Interviewer: The target is a bacterial DUF1844 domain-containing protein, with this sequence: MDSEFFALVLMFQQSAMLHLGKMSNPSTGKTERNLVQAKMSVDILEMLSKKTKGNLDKDEEKFLANVLADAQLNYASEALKPGDPPESKKAPDVKSEAEEDGKAPAEDTGGDAPGQK

The starting nanobody, numbered sequentially along its chain, is: QVQLQESGGGLVQAGGSLRLSCAASGSISSLRYDTWYRQAPGKQREWVATMMPTGITIYASSVEGRFTLSRDNAKNTVYLQMNSLKPEDTAVYYCNLFQFFIFYWGQGTQVTVSS

Co-folded model of the target and the binder:
Amino acid sequence: MDSEFFALVLMFQQSAMLHLGKMSNPSTGKTERNLVQAKMSVDILEMLSKKTKGNLDKDEEKFLANVLADAQLNYASEALKPGDPPESKKAPDVKSEAEEDGKAPAEDTGGDAPGQK
Amino acid sequence: QVQLQESGGGLVQAGGSLRLSCAASGSISSLRYDTWYRQAPGKQREWVATMMPTGITIYASSVEGRFTLSRDNAKNTVYLQMNSLKPEDTAVYYCNLFQFFIFYWGQGTQVTVSS
């Protein structure tokens, strides 16, 4: 049993949640949504599952499978929300807020990460 | 600056129950991961259970069905309800909090299950 393995898995799960806008960036105090980066974190967990196949004990396999499934579900749920079309370039609306009439407030509310609890 | 304090350990007869507590102080995020590990004498540290921020709980095969992980957000406290205890559950139990890419550890609480 290698406790560092569990820690590594949680690091990428949290990275996915950060990029889904589910937590504030601790350096800026702001939530940001970047589905491309969130998907990368999920894809890394999936790659880890494939590359470690046959080399994990039963509990390590169970842990990774559950964490990956949770990350995939959260990604899919966020990808369906308004203001973030698939394969997204949403950043333009957010980055142009000063110029974006009618888009900035609505899209900010639609894409903003809800508080966790 | 997060500090964790475990409590609730002790001596119990086989078949009995204990509830461990892990109280967190400091700046605690709602997007947190709570894990219990245990270490028996002469053995490696063993993963016991994790609660994800989404509320999903995951248990090691050796404790599934007997242990239940829960959290009281108002008290910033995580609980491990341990039922149907066996002598093999004897260990020092450590709580762990992961948030903002930092792992915090408690100092451990002893659980001893006698036959």

Where does it sit?

Designer: Mostly across two helical stretches of the target, Phe6 to Leu18 and Asp59 to Asp70, and the loop around Met23. The binder's CDR1 and CDR3 meet the first stretch and the loop, while CDR2 and nearby framework cover the second. All structures and outcomes here are computed, not measured, with each effect judged by comparing the scores of predicted interfaces.

Interviewer: The first round mutates the binder's CDR2: Met52 to Phe and Thr54 to Asn. What happens?

Designer: The pair is predicted to be damaging. Phe52 keeps target Val67 and Asp70 but trades Gln13 for Asn66, while position 54 stays peripheral. Binder Tyr33 also loses its contacts with target Gln14, so a rigid ring may fit less easily than flexible methionine.

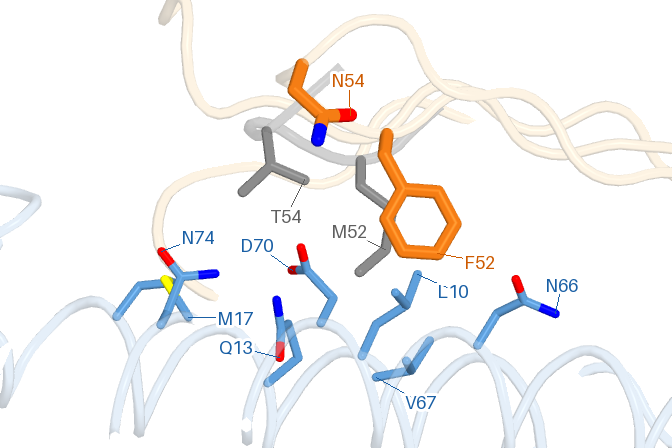
Met52 to Phe and Thr54 to Asn near target Gln13, Val67 and Asp70, with old side chains gray, new ones orange and target residues blue. In every panel, a dashed line is a polar contact in that particular model; only those that persist from model to model count as bonds in the text.

Interviewer: What about Ile58 to Val with Phe101 to Val?

Designer: That design is less likely to bind, by the model. Val58 no longer reaches target Phe63, and Val101, in CDR3, keeps its backbone hydrogen bond but stops packing against target Gln14, Ser15 and Leu18. Either loss of buried surface could be responsible.

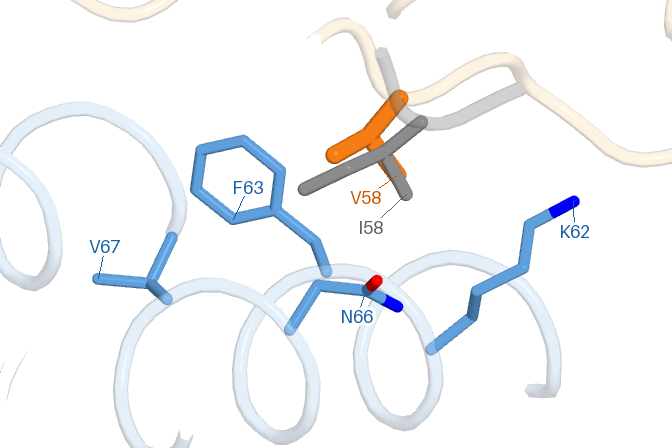
Ile58 to Val beside target Lys62, Phe63 and Asn66.

Interviewer: And Tyr33 to Asp with Thr54 to Ser?

Designer: This is superior by the score and becomes the baseline. Asp33, in CDR1, gives up the ring's packing on target Gln13 and Gln14 but hydrogen-bonds to both, and binder Phe98 gains a backbone bond to Gln14. Glutamine amides suit a carboxylate, though Ser54, which only grazes target Asp70, may contribute too.

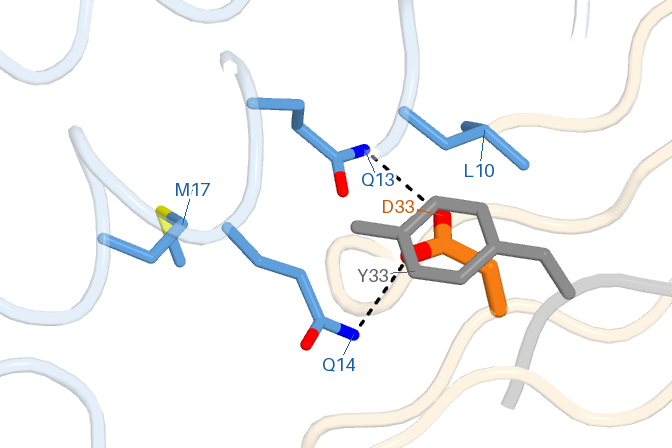
Tyr33 to Asp beside target Leu10, Gln13 and Gln14.

Interviewer: How do Tyr59 to Gln and Phe101 to Tyr fare?

Designer: They are predicted to destabilize the complex. Gln59 preserves the backbone bond to target Lys62. Tyr101 packs much as phenylalanine does, but swaps a backbone bond to target Gln14 for a bond to the backbone of Ser15, perhaps a poor exchange.

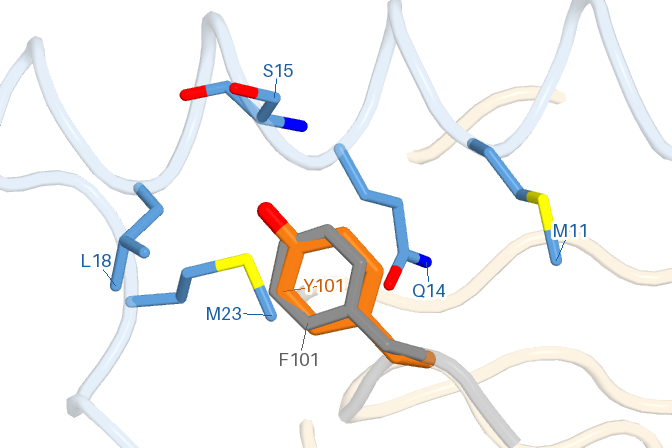
Phe101 to Tyr beside target Gln14, Ser15 and Leu18.

Interviewer: Suppose we take Ser30 to Trp and Phe101 to Leu.

Designer: The result is inferior by the score. Trp30 merely brushes target Lys22. Leu101 still rests on target Gln14 but loses the hydrogen bond to it, along with Ser15 and Leu18, suggesting that hydrophobicity cannot replace the ring's reach.

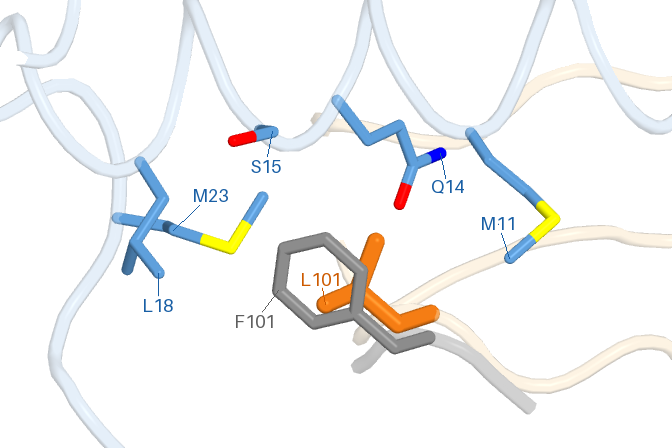
Phe101 to Leu near target Gln14, Ser15 and Leu18.

Interviewer: What do Ser30 to Ala and Ser54 to Gln do?

Designer: They make binding less likely, by the model. Position 30 has no stable contact either way, and position 54 goes from grazing target Asp70 to grazing Lys22 and Asn74. These contacts don't explain the drop.

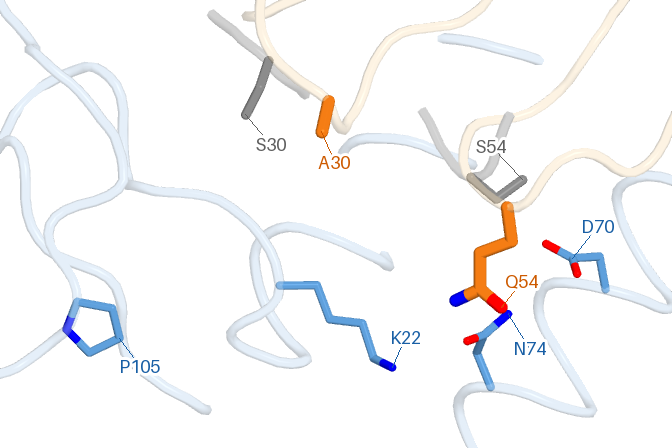
Ser30 to Ala and Ser54 to Gln, with target Lys22, Asp70 and Asn74.

Interviewer: In CDR3, what about Phe98 to Trp with Phe100 to Arg?

Designer: The prediction is that they are damaging. Trp98 retains its packing and adds a hydrogen bond to the backbone of target Leu10, but Arg100 loses the packing on target Met23 and Pro26. The larger ring or the new charge could be at fault.

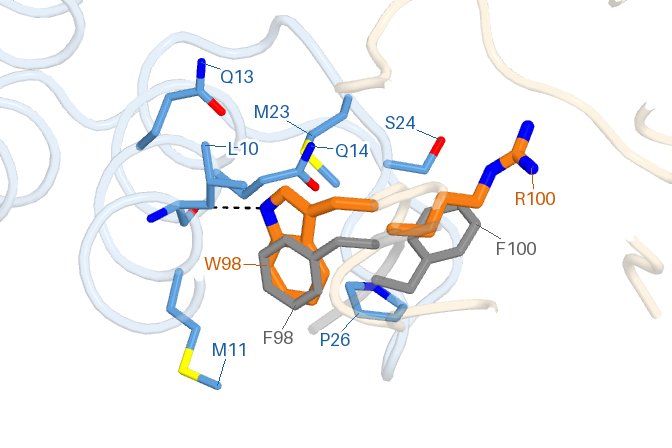
Phe98 to Trp and Phe100 to Arg near target Leu10, Gln14, Met23 and Pro26.

Interviewer: And Leu31 to Ile with Pro53 to Ala?

Designer: Both together are predicted to be tolerated, and the baseline stays. Ile31 holds target Met23 but releases Lys22, while position 53 hardly meets target Gln13 before or after. Binder Asp33 loses its bond to Gln13 without an evident net cost.

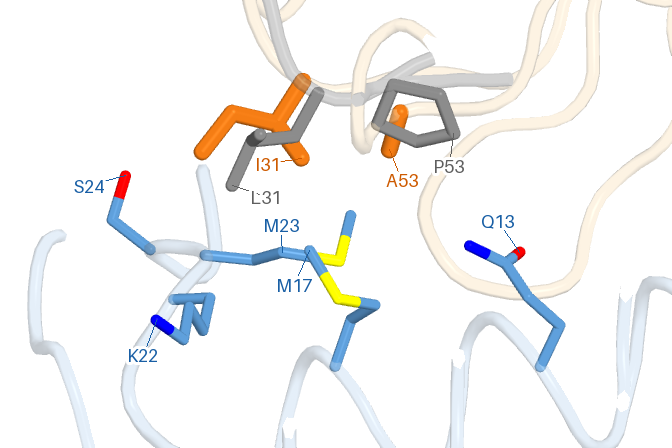
Leu31 to Ile and Pro53 to Ala, with target Gln13, Lys22 and Met23.

Interviewer: What comes of Ser54 to Arg and Phe100 to Gly?

Designer: The score is about level, so neither is kept. Arg54 forms a salt bridge with target Asp70 and a hydrogen bond to Asn74. Gly100 sheds the packing on target Met23 and Pro26, although binder Phe101 picks up Pro26. Gains and losses may cancel, or both may matter little.

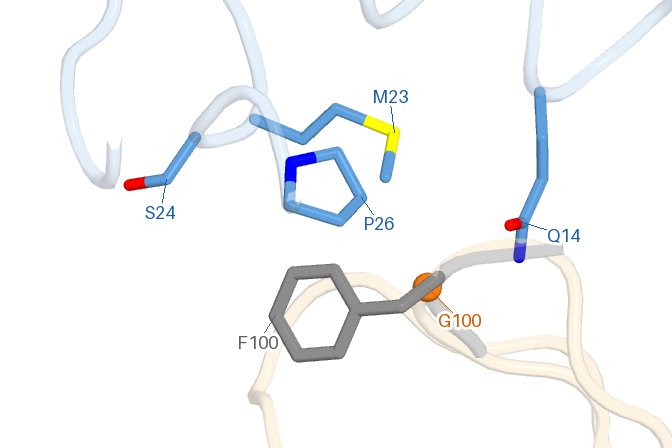
Phe100 to Gly near target Gln14, Met23 and Pro26.

Interviewer: How about Ile58 to Phe with Phe100 to Asn?

Designer: By the model, that variant is less likely to bind. Phe58 trades target Lys62 for Val67 while keeping Phe63 and Asn66. Asn100 keeps target Pro26 but loses Met23 and the backbone bond to Gln14. This round alone cannot separate the two effects.

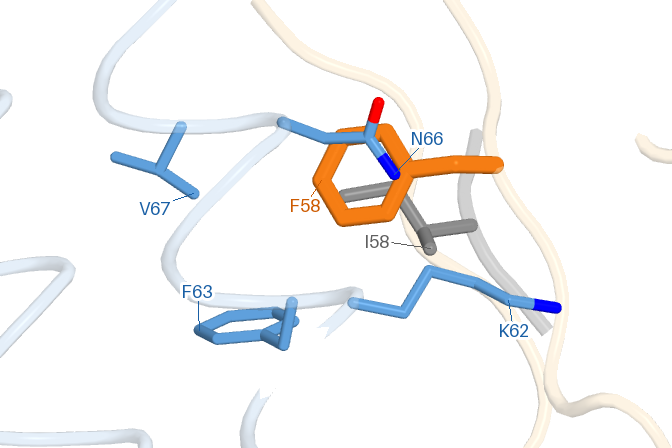
Ile58 to Phe beside target Lys62, Phe63, Asn66 and Val67.

Interviewer: What happens with Phe101 to Tyr and Phe103 to Ile?

Designer: They are predicted to destabilize the complex severely. Tyr101 abandons target Gln14, Ser15 and Leu18 for Met11, while Ile103 loses Met11 and scarcely reaches Ala7. Tyr101 keeps its packing in the earlier round, when Phe103 is present, so that ring may help seat CDR3 along the helix.

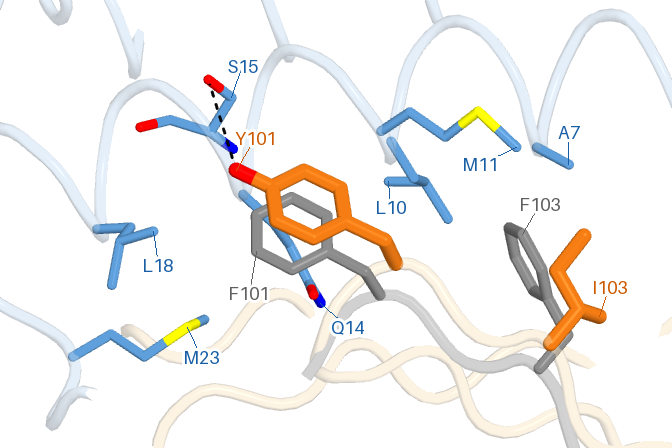
Phe101 to Tyr and Phe103 to Ile along target Ala7, Met11, Gln14 and Leu18.

Interviewer: And Leu31 to Ala with Tyr59 to Phe?

Designer: That combination is predicted to be neutral and is not carried forward. Ala31 loses target Lys22, keeps Met23 and gains a backbone bond to Gln14. Phe59 still bonds to target Lys62 through its backbone, so the tyrosine hydroxyl seems dispensable.

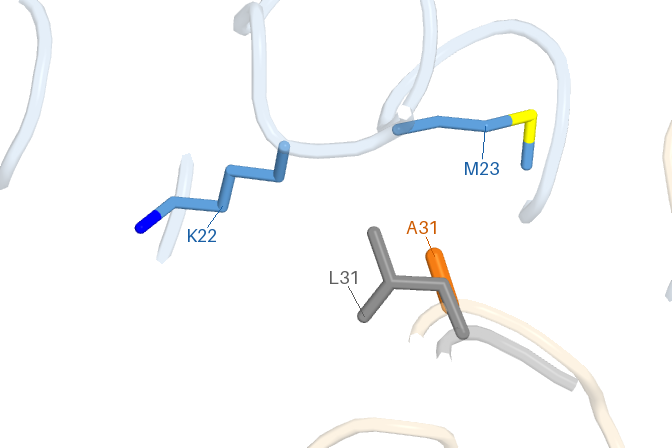
Leu31 to Ala beside target Lys22 and Met23.

Interviewer: What about Leu31 to Phe with Phe98 to Leu?

Designer: These are predicted to be advantageous, and they enter the baseline. Phe31 adds target Met17 to Lys22 and Met23, and methionines generally pack well against aromatic rings. Leu98 keeps target Leu10 and Gln14 but lets go of Met11, which binder Phe101 takes up. Either mutation could supply the gain.

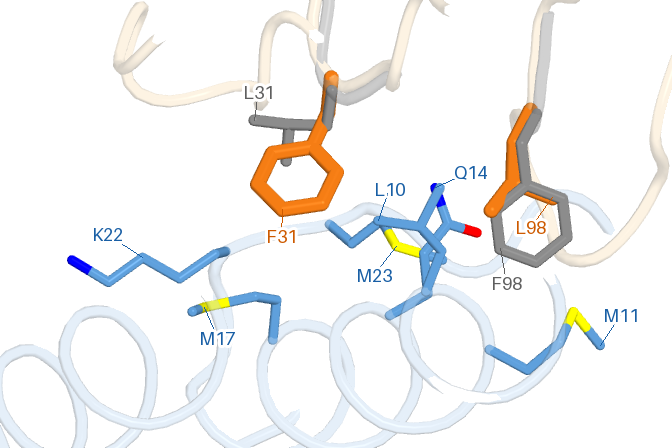
Leu31 to Phe and Phe98 to Leu near target Leu10, Met11, Met17 and Met23.

Interviewer: From there, how do Met52 to Leu and Leu98 to Ile compare?

Designer: By the score, they are inferior. Leu52 keeps target Asp70 but loses Val67, and Ile98 keeps target Leu10 but stops packing on Gln14. Binder Asp33 also loses its bond to target Gln13. Both replacements are hydrophobic, so shape probably matters, including where the side chain branches.

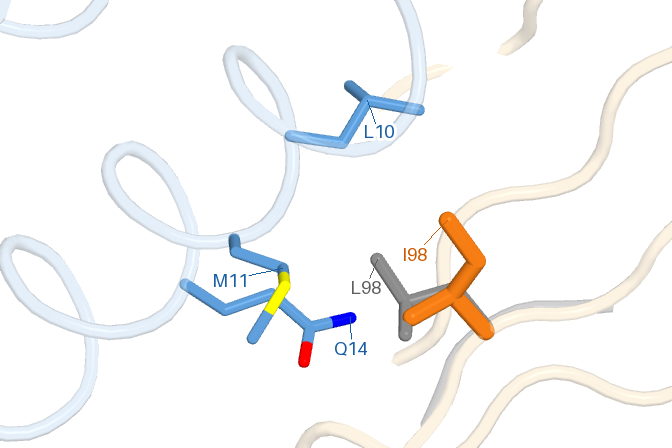
Leu98 to Ile beside target Leu10, Met11 and Gln14.

Interviewer: What if Asp33 to Tyr is combined with Phe100 to Asn?

Designer: The model rates this as more likely to bind, making it the baseline. Tyr33 recovers its packing on target Gln13 and Gln14 while hydrogen-bonding to both. Asn100 again keeps only target Pro26, but binder Phe101 now reaches Pro26 too, and binder Met52 regains Gln13.

Interviewer: Doesn't that reverse an earlier mutation?

Designer: Yes. The neighbors have changed and each swap comes with a partner, so neither residue is established as generally preferable at 33. Asn100's presence here also hints that Phe58 is the liability in their earlier pairing.

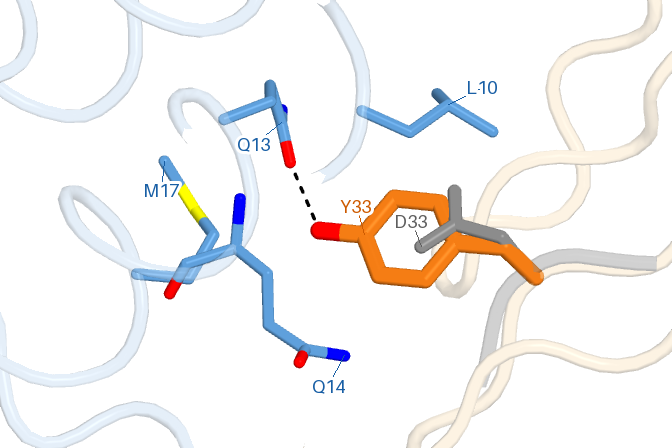
Asp33 to Tyr beside target Leu10, Gln13 and Gln14.

Interviewer: And Leu98 to Val with Gln99 to Arg?

Designer: Destabilization is the prediction. In this baseline Leu98 packs against target Leu10, Met11 and Gln14, whereas the shorter valine only skims Leu10 and Gln14. Position 99 remains marginal. Binder Tyr33 loses both hydrogen bonds, suggesting that an underfilled position 98 unsettles its neighbors.

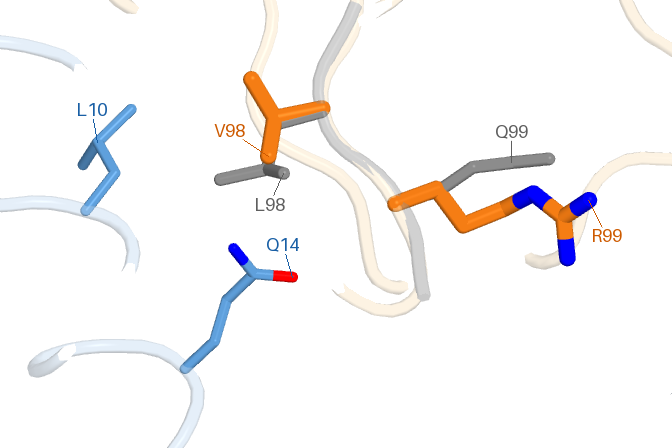
Leu98 to Val and Gln99 to Arg near target Leu10 and Gln14, with the old binder laid onto the new pose.

Interviewer: What do Phe31 to Arg and Tyr59 to Leu do?

Designer: They give an inferior design by the score. Arg31 keeps target Met23 and bonds to the backbone of Lys22, but loses the packing on Met17 and Lys22. Leu59 retains its backbone bond to target Lys62, and binder Gln44 gains a bond to target Met1. A charge may suit the methionine patch poorly, or the ring at 59 may matter.

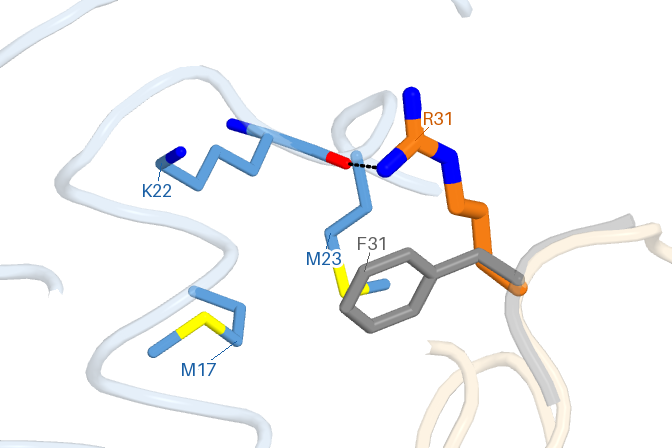
Phe31 to Arg beside target Met17, Lys22 and Met23.

Interviewer: Which design comes out best overall?

Designer: The baseline carrying Leu31 to Phe, Thr54 to Ser, Phe98 to Leu and Phe100 to Asn, with Tyr33 restored. It is far superior to the start by the score, and its predicted interface is confident. Its sequence is: QVQLQESGGGLVQAGGSLRLSCAASGSISSFRYDTWYRQAPGKQREWVATMMPSGITIYASSVEGRFTLSRDNAKNTVYLQMNSLKPEDTAVYYCNLLQNFIFYWGQGTQVTVSS

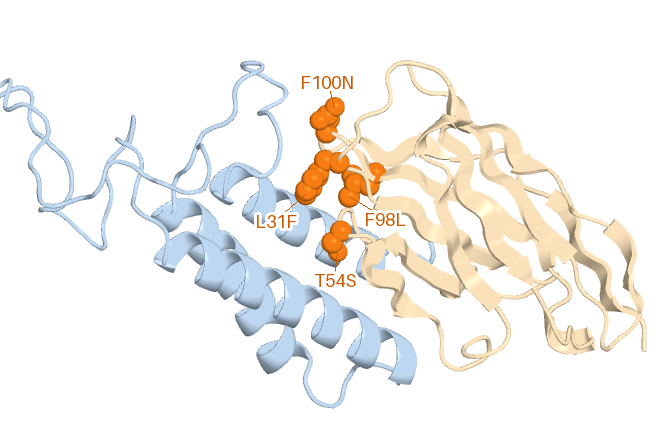
The final complex, with the target pale blue, the binder pale orange and side chains that differ from the start as orange spheres.

Interviewer: So what does this target want from a binder?

Designer: The predictions favor hydrophobic cover along its first helix, with hydrogen bonds to target Gln13 and Gln14. On the binder, that means Phe101 and Phe103, leucine at 98, and a hydrogen-bonding side chain such as tyrosine at 33. Phe31 suits the target's Met17 and Met23, though smaller nonpolar residues appear tolerated.

Against the other helix, they favor keeping flexible Met52, medium-sized Ile58 and a ring at 59. Binder Trp47 on target Phe6 and Phe63, Ser61 bonded to target Asp59, and the salt bridge from Glu64 to target Lys62 persist, but their importance is untested. Positions 54 and 100 show no simple preference.

Since all mutations come in pairs, the cautions are inferences: avoid replacing Phe101, shrinking Phe103, putting valine or isoleucine at 98, resizing Ile58, or giving up close packing for an extra hydrogen bond.